# Nanobody variants against a DUF2218 domain-containing protein

Target, a DUF2218 domain-containing protein from Alphaproteobacteria: MARSEARVAIESPARYLGQLCKHFAHRLPVTQEPGHGAIAFPMGLCLLEAEGGVLLLRAEAEDAAALEQVQEVVSRHLMRFSFRTPPEIAWVALGAA

Starting nanobody, numbered sequentially: QVQLVESGGGLVQPGGSLRLSCAASGRSSSFISNRAMAWFRQAPGQGLEAVATIYPSGRLTYYADSVKGRFTISRDNSKNTLYLQMNSLRAEDTAVYYCAAVRRNGYYFDYWGQGTLVTVSS

Here is the predicted structure of the unmutated complex.
């Protein structure tokens, strides 16, 4: 198992959470609730939480290569949706915990 | 050419259990081994709902909140078969259940079975 997270400082994090979930929902398993979401990509999971000016992204996959693919697809789409004011997205590996 | 064929559906009382199977058949006896697999369901008059997803090794899974704790997705790659164990069944679980697979190197579920009907009723 490989896990990482990115804590993205962004205006209106719930709106981007919704936009990410909606974009994938017609083709992938997606759960969306107020302030919470999950997207099941073919290579791994991304959990989303929105609170206090932060979009929290947590990626999980069976190996590091698959984890990098989840990180890339989520980052690419978030950057595209936030093109007017692009955020900093930095993924930090989560150790064995 | 690969076909996904669901089985194990039927009529069951509330609180009961069923186990669904999805066999992949065709030229490849290892079709599911490198693919994320999923169960979806469609209740009468409703859209498709994602139920559960399982990744190639079976170590990572995802469940819809509506089934979490009651349903268990599993796979046997040596048998090219996906399973869904459904416990504590409720009337709202009544639906046609579909097995689905990701296309090789794909980002979406593009292979679908014909479905198996589960009816939960007194």
């Amino acid at each position: 198992m490989a896990r990482s997270e990115a804590r993205v400082a962004i205006e209106s994090p719930a709106r981007y959470l919704g936009q990410l979930c909606k974009h994938f929902a017609h083709r992938l398993p997606v759960t969306q609730e107020p302030g919470h979401g999950a997207i099941a990509f073919p290579m791994g999971l991304c959990l989303l939480e929105a609170e206090g000016g932060v979009l929290l992204l947590r990626a999980e996959a069976e190996d590091a290569a698959a984890l990098e693919q989840v990180q890339e697809v989520v980052s690419r789409h978030l950057m595209r949706f936030s093109f007017r004011t692009p955020p900093e997205i930095a993924w930090v590996a989560l150790g064995a915990a | 050419q690969v076909q996904l064929v669901e089985s194990g559906g039927g009529l069951v009382q509330p609180g009961g259990s069923l186990r669904l199977s999805c066999a992949a058949s065709g030229r490849s006896s290892s079709f599911i081994s490198n693919r994320a697999m999923a169960w979806f369901r469609q209740a009468p008059g409703q859209g498709l709902e994602a139920v559960a997803t399982i990744y190639p090794s079976g170590r990572l899974t995802y469940y819809a909140d509506s089934v979490k704790g009651r349903f268990t997705i599993s796979r046997d790659n040596s048998k090219n078969t996906l399973y869904l164990q459904m416990n504590s069944l409720r009337a709202e679980d009544t639906a046609v259940y579909y097995c689905a697979a990701v296309r090789r190197n794909g980002y979406y579920f593009d292979y679908w079975g014909q479905g198996t009907l589960v009816t939960v009723s007194s």

All structures and effects on binding described here were computed rather than measured.

1. For the Y108R variant, predicted binding was about the same as for the starting design, which remained the baseline. In CDR3, Y108 had rested against target R27 and L28. The arginine gave up that packing and brought a like charge near R27, while binder L60 picked up a contact with target E62.

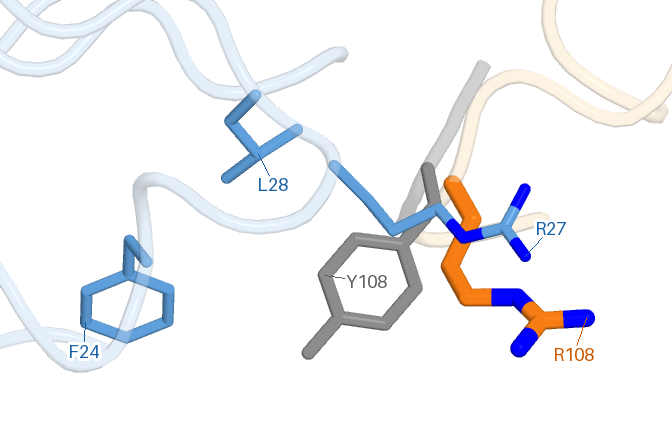
Y108R beside target F24, R27 and L28, with the old side chain gray, the new one orange and target residues blue. Dashes in these pictures mark polar contacts in a single prediction; only those that persist from model to model count as bonds in the text.

2. Relative to the baseline, V102S was predicted to favor complex formation, and it was carried forward. Both valine and serine at this CDR3 position touched target P42. A smaller, polar side chain may have been easier to accommodate beside the proline, but the contacts did not explain the gain.

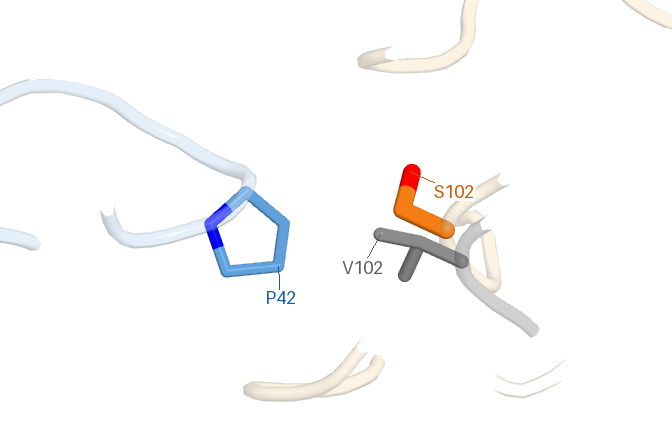
V102S beside target P42.

3. A36D/T53L was expected to weaken binding greatly and was dropped. A36 in CDR1 had lain against target P42, and T53 in CDR2 had only grazed target P29 and A40. The variant could not be placed reliably on the target. Burying a charge or crowding the interface with leucine could have been responsible, but the replacements were not tested separately.

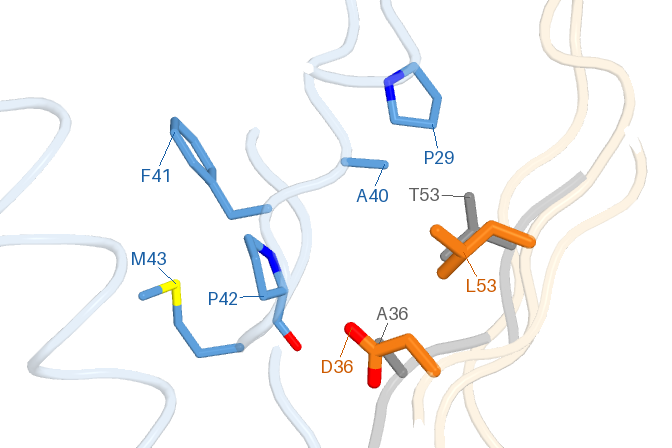
A36D/T53L with target P29, A40, F41, P42 and M43.

4. When F109M was modeled, the complex was stabilized, and this variant became the baseline. The CDR3 methionine kept the phenylalanine's contacts with target L28 and P29, and its backbone formed a hydrogen bond to the backbone of target R27. A flexible side chain may have let the two main chains approach. Binder F40 and Y62 also gained contacts with target L28 and L47, respectively, while binder Y108 lost touch with L28.

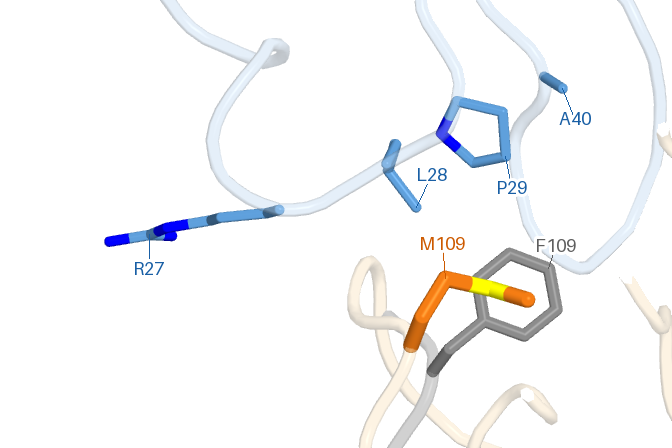
F109M with target R27, L28, P29 and A40.

5. The R103D/Y108R variant was predicted to bind better, and both CDR3 replacements were kept. Position 103 only brushed target P42 before and after, and position 108 stayed against target R27, so the contacts offered no explanation. The aspartate may have offset the new arginine's charge, but R103D was never tried alone, and Y108R had been tried alone only on an earlier baseline.

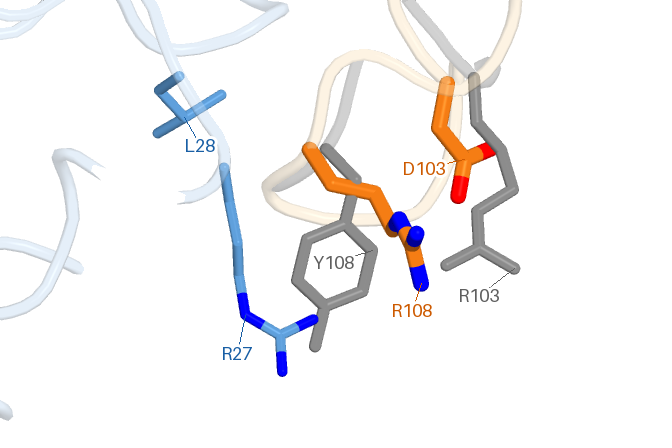
R103D/Y108R with target R27 and L28.

6. Compared with the baseline, L60Y/G106A was computed to disfavor complex formation strongly and was discarded. L60 in CDR2 had nestled among target M1, L45, E60 and A61, whereas G106 in CDR3 had hardly reached target P42. No dependable binding arrangement emerged. Tyrosine may have been too bulky, or alanine may have restricted the loop; their effects could not be separated.

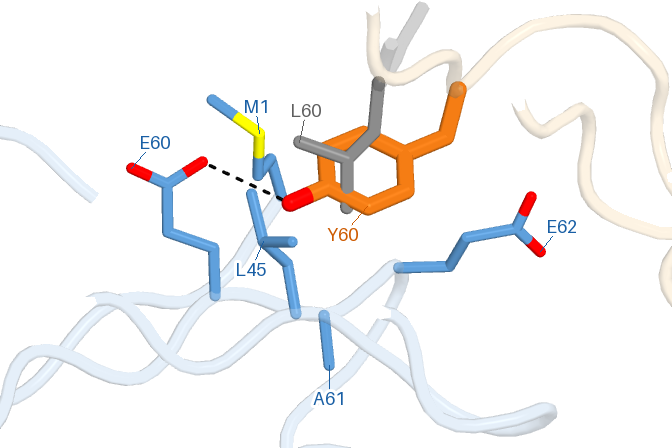
L60Y with target M1, L45, E60, A61 and E62.

7. The prediction for Y55V was much weaker binding, so the baseline stood. Y55 in CDR2 had hydrogen-bonded to the backbone of target F41 and G44 and lain against P42, M43, G44 and E62. With valine, the nanobody's position became uncertain, plausibly because this short side chain has neither the ring to cover that loop nor the hydroxyl to bond with it.

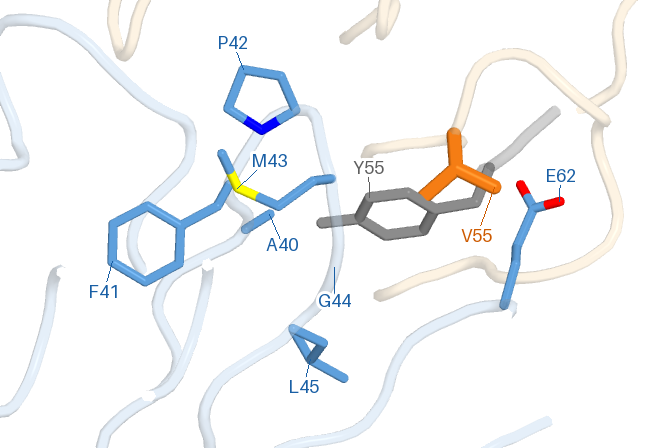
Y55V with target A40 through L45 and E62.

8. Modeling L60F destabilized the complex, and leucine was retained. The phenylalanine still met target M1, L45 and E60 but exchanged A61 for E62. Elsewhere, binder Y62 lost its packing against target T31, and binder M109 gained contact with target L28. The larger ring probably fitted the site less well despite being hydrophobic.

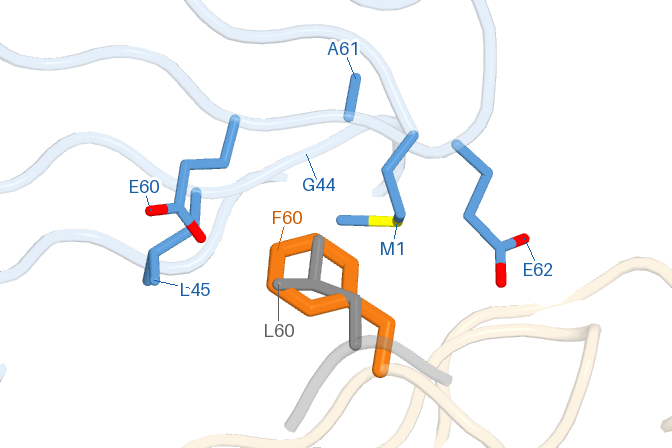
L60F with target M1, L45, E60, A61 and E62.

9. For M109W, predicted binding was far worse, and the variant was set aside. Tryptophan touched target L28 and P42 but lacked the methionine's contact with P29 and backbone hydrogen bond to R27. Binder T53 also lost its packing against target A40, as did binder Y62 against target T31 and L47, suggesting that the bulky indole disturbed the fit as far away as CDR2.

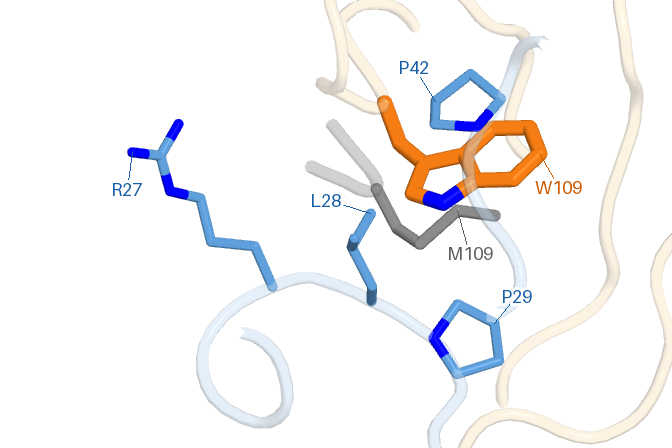
M109W with target R27, L28, P29 and P42.

10. Against the baseline, R108L strongly disfavored the modeled complex and was not kept. Leucine lay against target R27 just as arginine had, so the contacts did not account for the large loss.

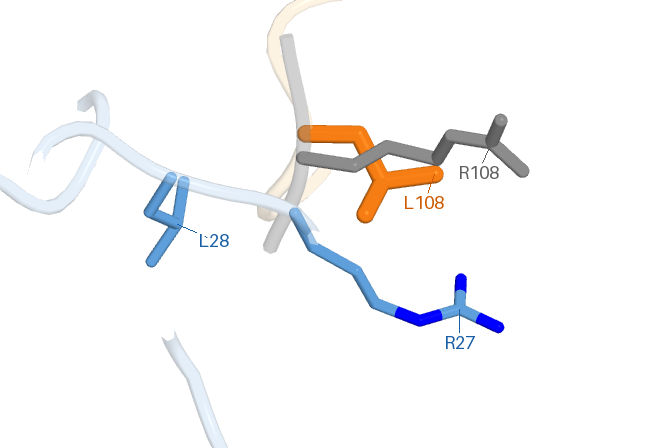
R108L beside target R27 and L28.

11. R108Y/M109F, which restored two starting residues, was expected to weaken binding greatly and was rejected. Both rings reached target L28, but the backbone hydrogen bond from position 109 to target R27 disappeared. Binder Y62 traded packing against target T31 and L47 for A40. This was consistent with the preference for methionine in variant 4, although the tyrosine may have contributed.

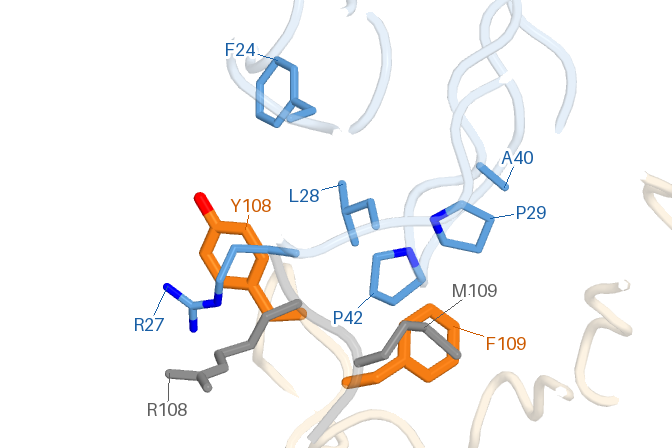
R108Y/M109F with target F24, R27, L28, P29, A40 and P42.

12. When L60V was modeled, the complex became less stable, and the baseline was unchanged. Like phenylalanine, valine kept target M1, L45 and E60 and touched E62 in place of A61. Losses with both a larger and a smaller hydrophobic residue suggested that leucine's length and shape mattered.

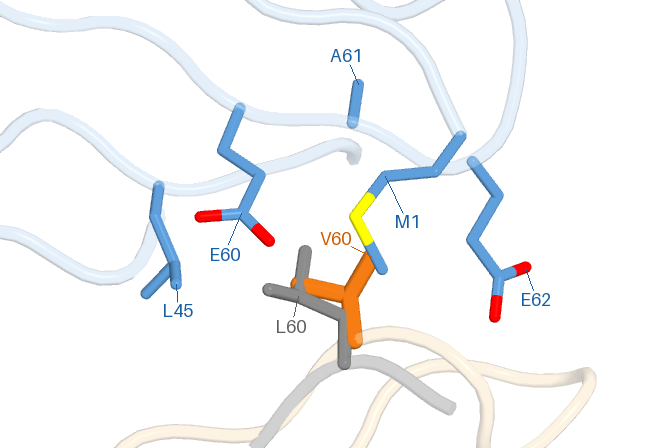
L60V with target M1, L45, E60, A61 and E62.

13. The L60R variant was predicted to bind far worse and was dropped. It yielded no trustworthy model of the complex. Although target E60 and E62 offered negative charge nearby, a long, charged side chain presumably suited the nonpolar surface of target M1, L45 and A61 much less well than leucine did.

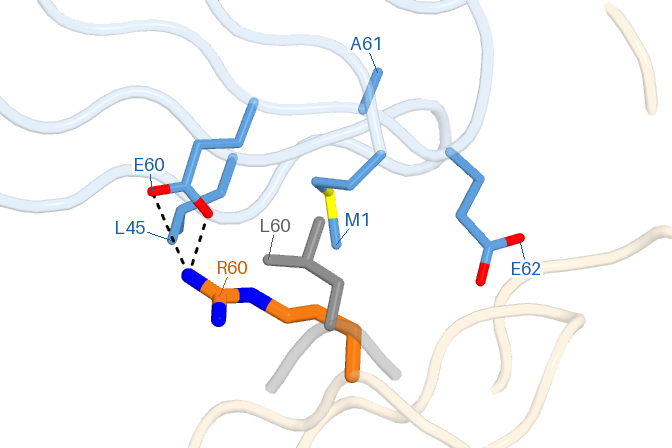
L60R with target M1, L45, E60, A61 and E62.

14. Relative to the baseline, S57Y was predicted to disfavor complex formation strongly, so serine stayed. S57 in CDR2 had hydrogen-bonded to target E62 through both backbone and side chain. Tyrosine kept the backbone bond but replaced the other with packing, while binder L60 gained a backbone hydrogen bond and packing with E62. These additions apparently could not make up for a small hydroxyl well placed beside the glutamate.

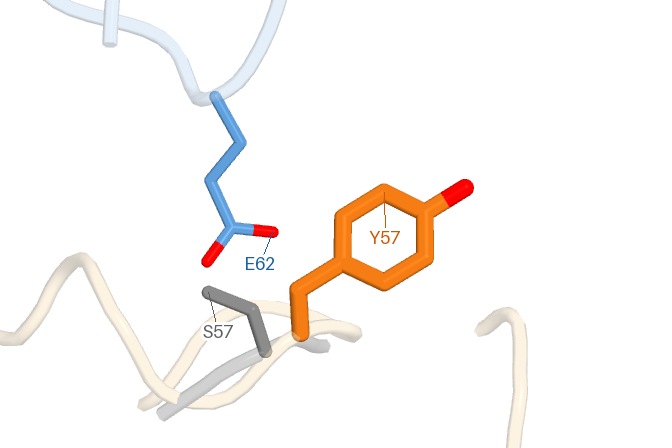
S57Y beside target E62.

15. Y107E/R108Y was expected to weaken binding and was not adopted. Y107 in CDR3 had covered target M43 and V73, whereas the glutamate formed a salt bridge with target R76. Position 108 still touched target R27, and binder M109 gained target L28. An ion pair may have been a poor exchange for hydrophobic packing, but neither replacement could be blamed alone.

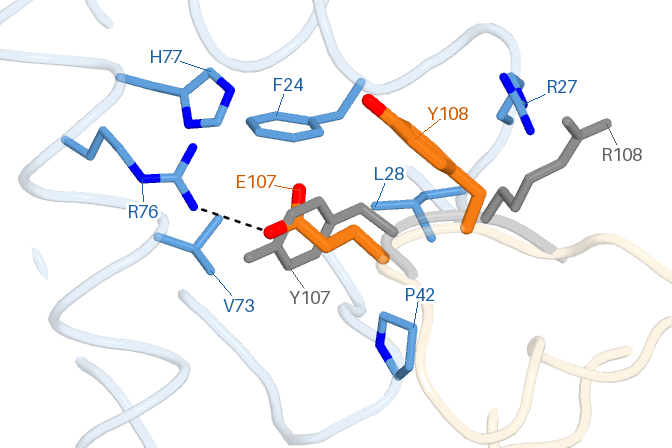
Y107E/R108Y with target R27, L28, P42, V73 and R76.

16. With Y55F/Y107W, the modeled complex was destabilized, and both tyrosines were retained. F55 added contacts with target A40 and L45 but, lacking a hydroxyl, lost the hydrogen bonds to F41 and G44. W107 kept target V73 and exchanged M43 for P42, and binder R59 gained a backbone hydrogen bond to target E62. The missing hydroxyl was a plausible cause, though the tryptophan's share was unknown.

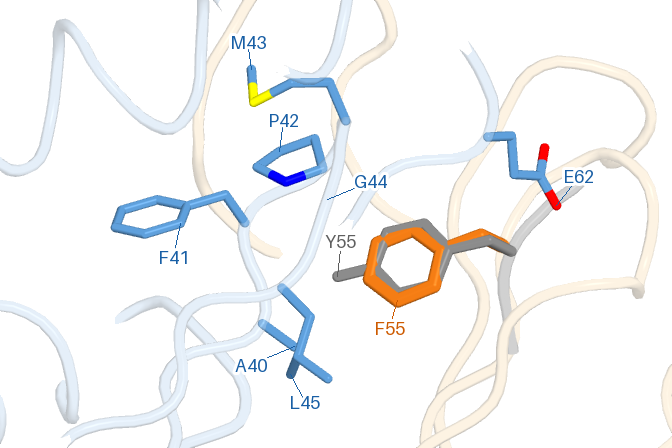
Y55F with target A40 through L45 and E62.

17. For R108A, predicted binding was essentially unchanged, and the baseline kept its arginine. Even alanine reached target R27. Neither a positive charge nor a long side chain therefore seemed necessary here, so loss of charge alone was unlikely to explain the R108L result.

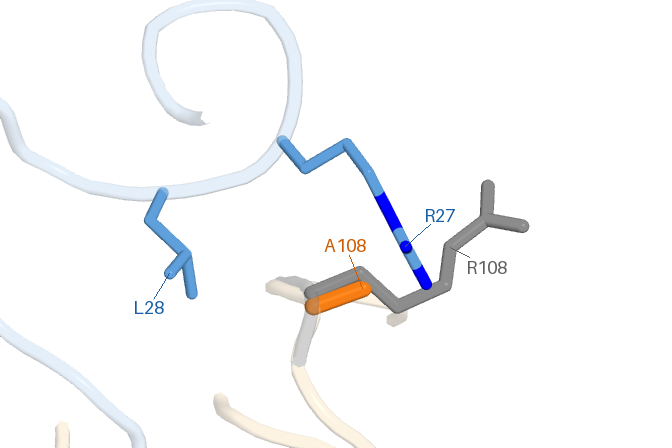
R108A beside target R27 and L28.

18. Compared with the baseline, Y55G was computed to disfavor complex formation strongly and was discarded. Glycine removed the side chain that had bonded to target F41 and G44 and covered the residues between them. As with valine, no reliable placement was found, which supported an anchoring role for the tyrosine.

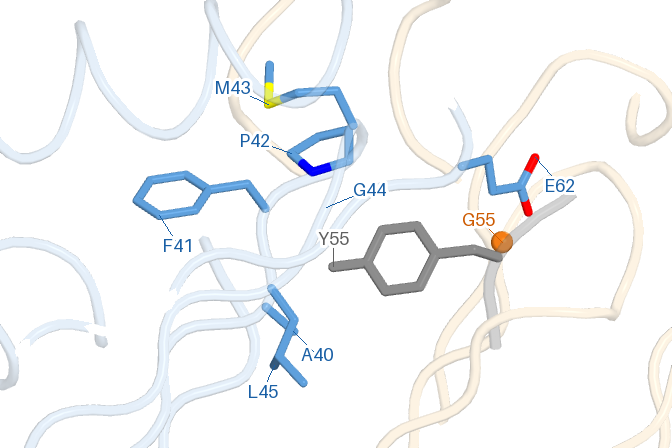
Y55G with target A40 through L45 and E62.

The best design overall was variant 5, carrying V102S/R103D/Y108R/F109M. It was predicted to bind far better than the starting nanobody, and its interface was modeled with confidence.

Final sequence: QVQLVESGGGLVQPGGSLRLSCAASGRSSSFISNRAMAWFRQAPGQGLEAVATIYPSGRLTYYADSVKGRFTISRDNSKNTLYLQMNSLRAEDTAVYYCAASDRNGYRMDYWGQGTLVTVSS

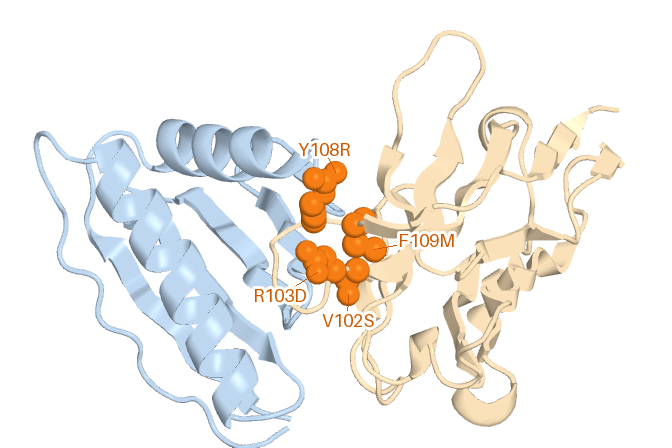
The whole final complex, with the target pale blue, the nanobody pale orange and side chains that differ from the start as orange spheres.

Against this target, the predictions favored a closely fitted CDR2. That meant tyrosine at 55 to cover the target's F41–G44 stretch and bond to its backbone, serine at 57 to bond with target E62, and leucine at 60 against target M1, L45, E60 and A61. Binder Y62 bonded to target T31 and touched A38, L45 and L47, while framework F40 and A50 met target P29, but none of these three binder positions was varied.

In CDR3, the predictions favored flexible methionine at 109, beside target P29 and backbone-bonded to R27, and small, polar serine at 102 beside target P42. Support for D103, and for Y107 over target M43 and V73, came only from paired replacements. Position 108 accepted arginine or alanine, and tyrosine matched arginine in the starting design.

The predictions argued against leucine at 108, aromatic rings at 109, tyrosine at 57, small residues at 55, and larger, smaller or positively charged residues at 60, as well as the A36D/T53L pair. Preserving the existing hydrogen bonds and matching side-chain size to each site generally fared better than adding bulk.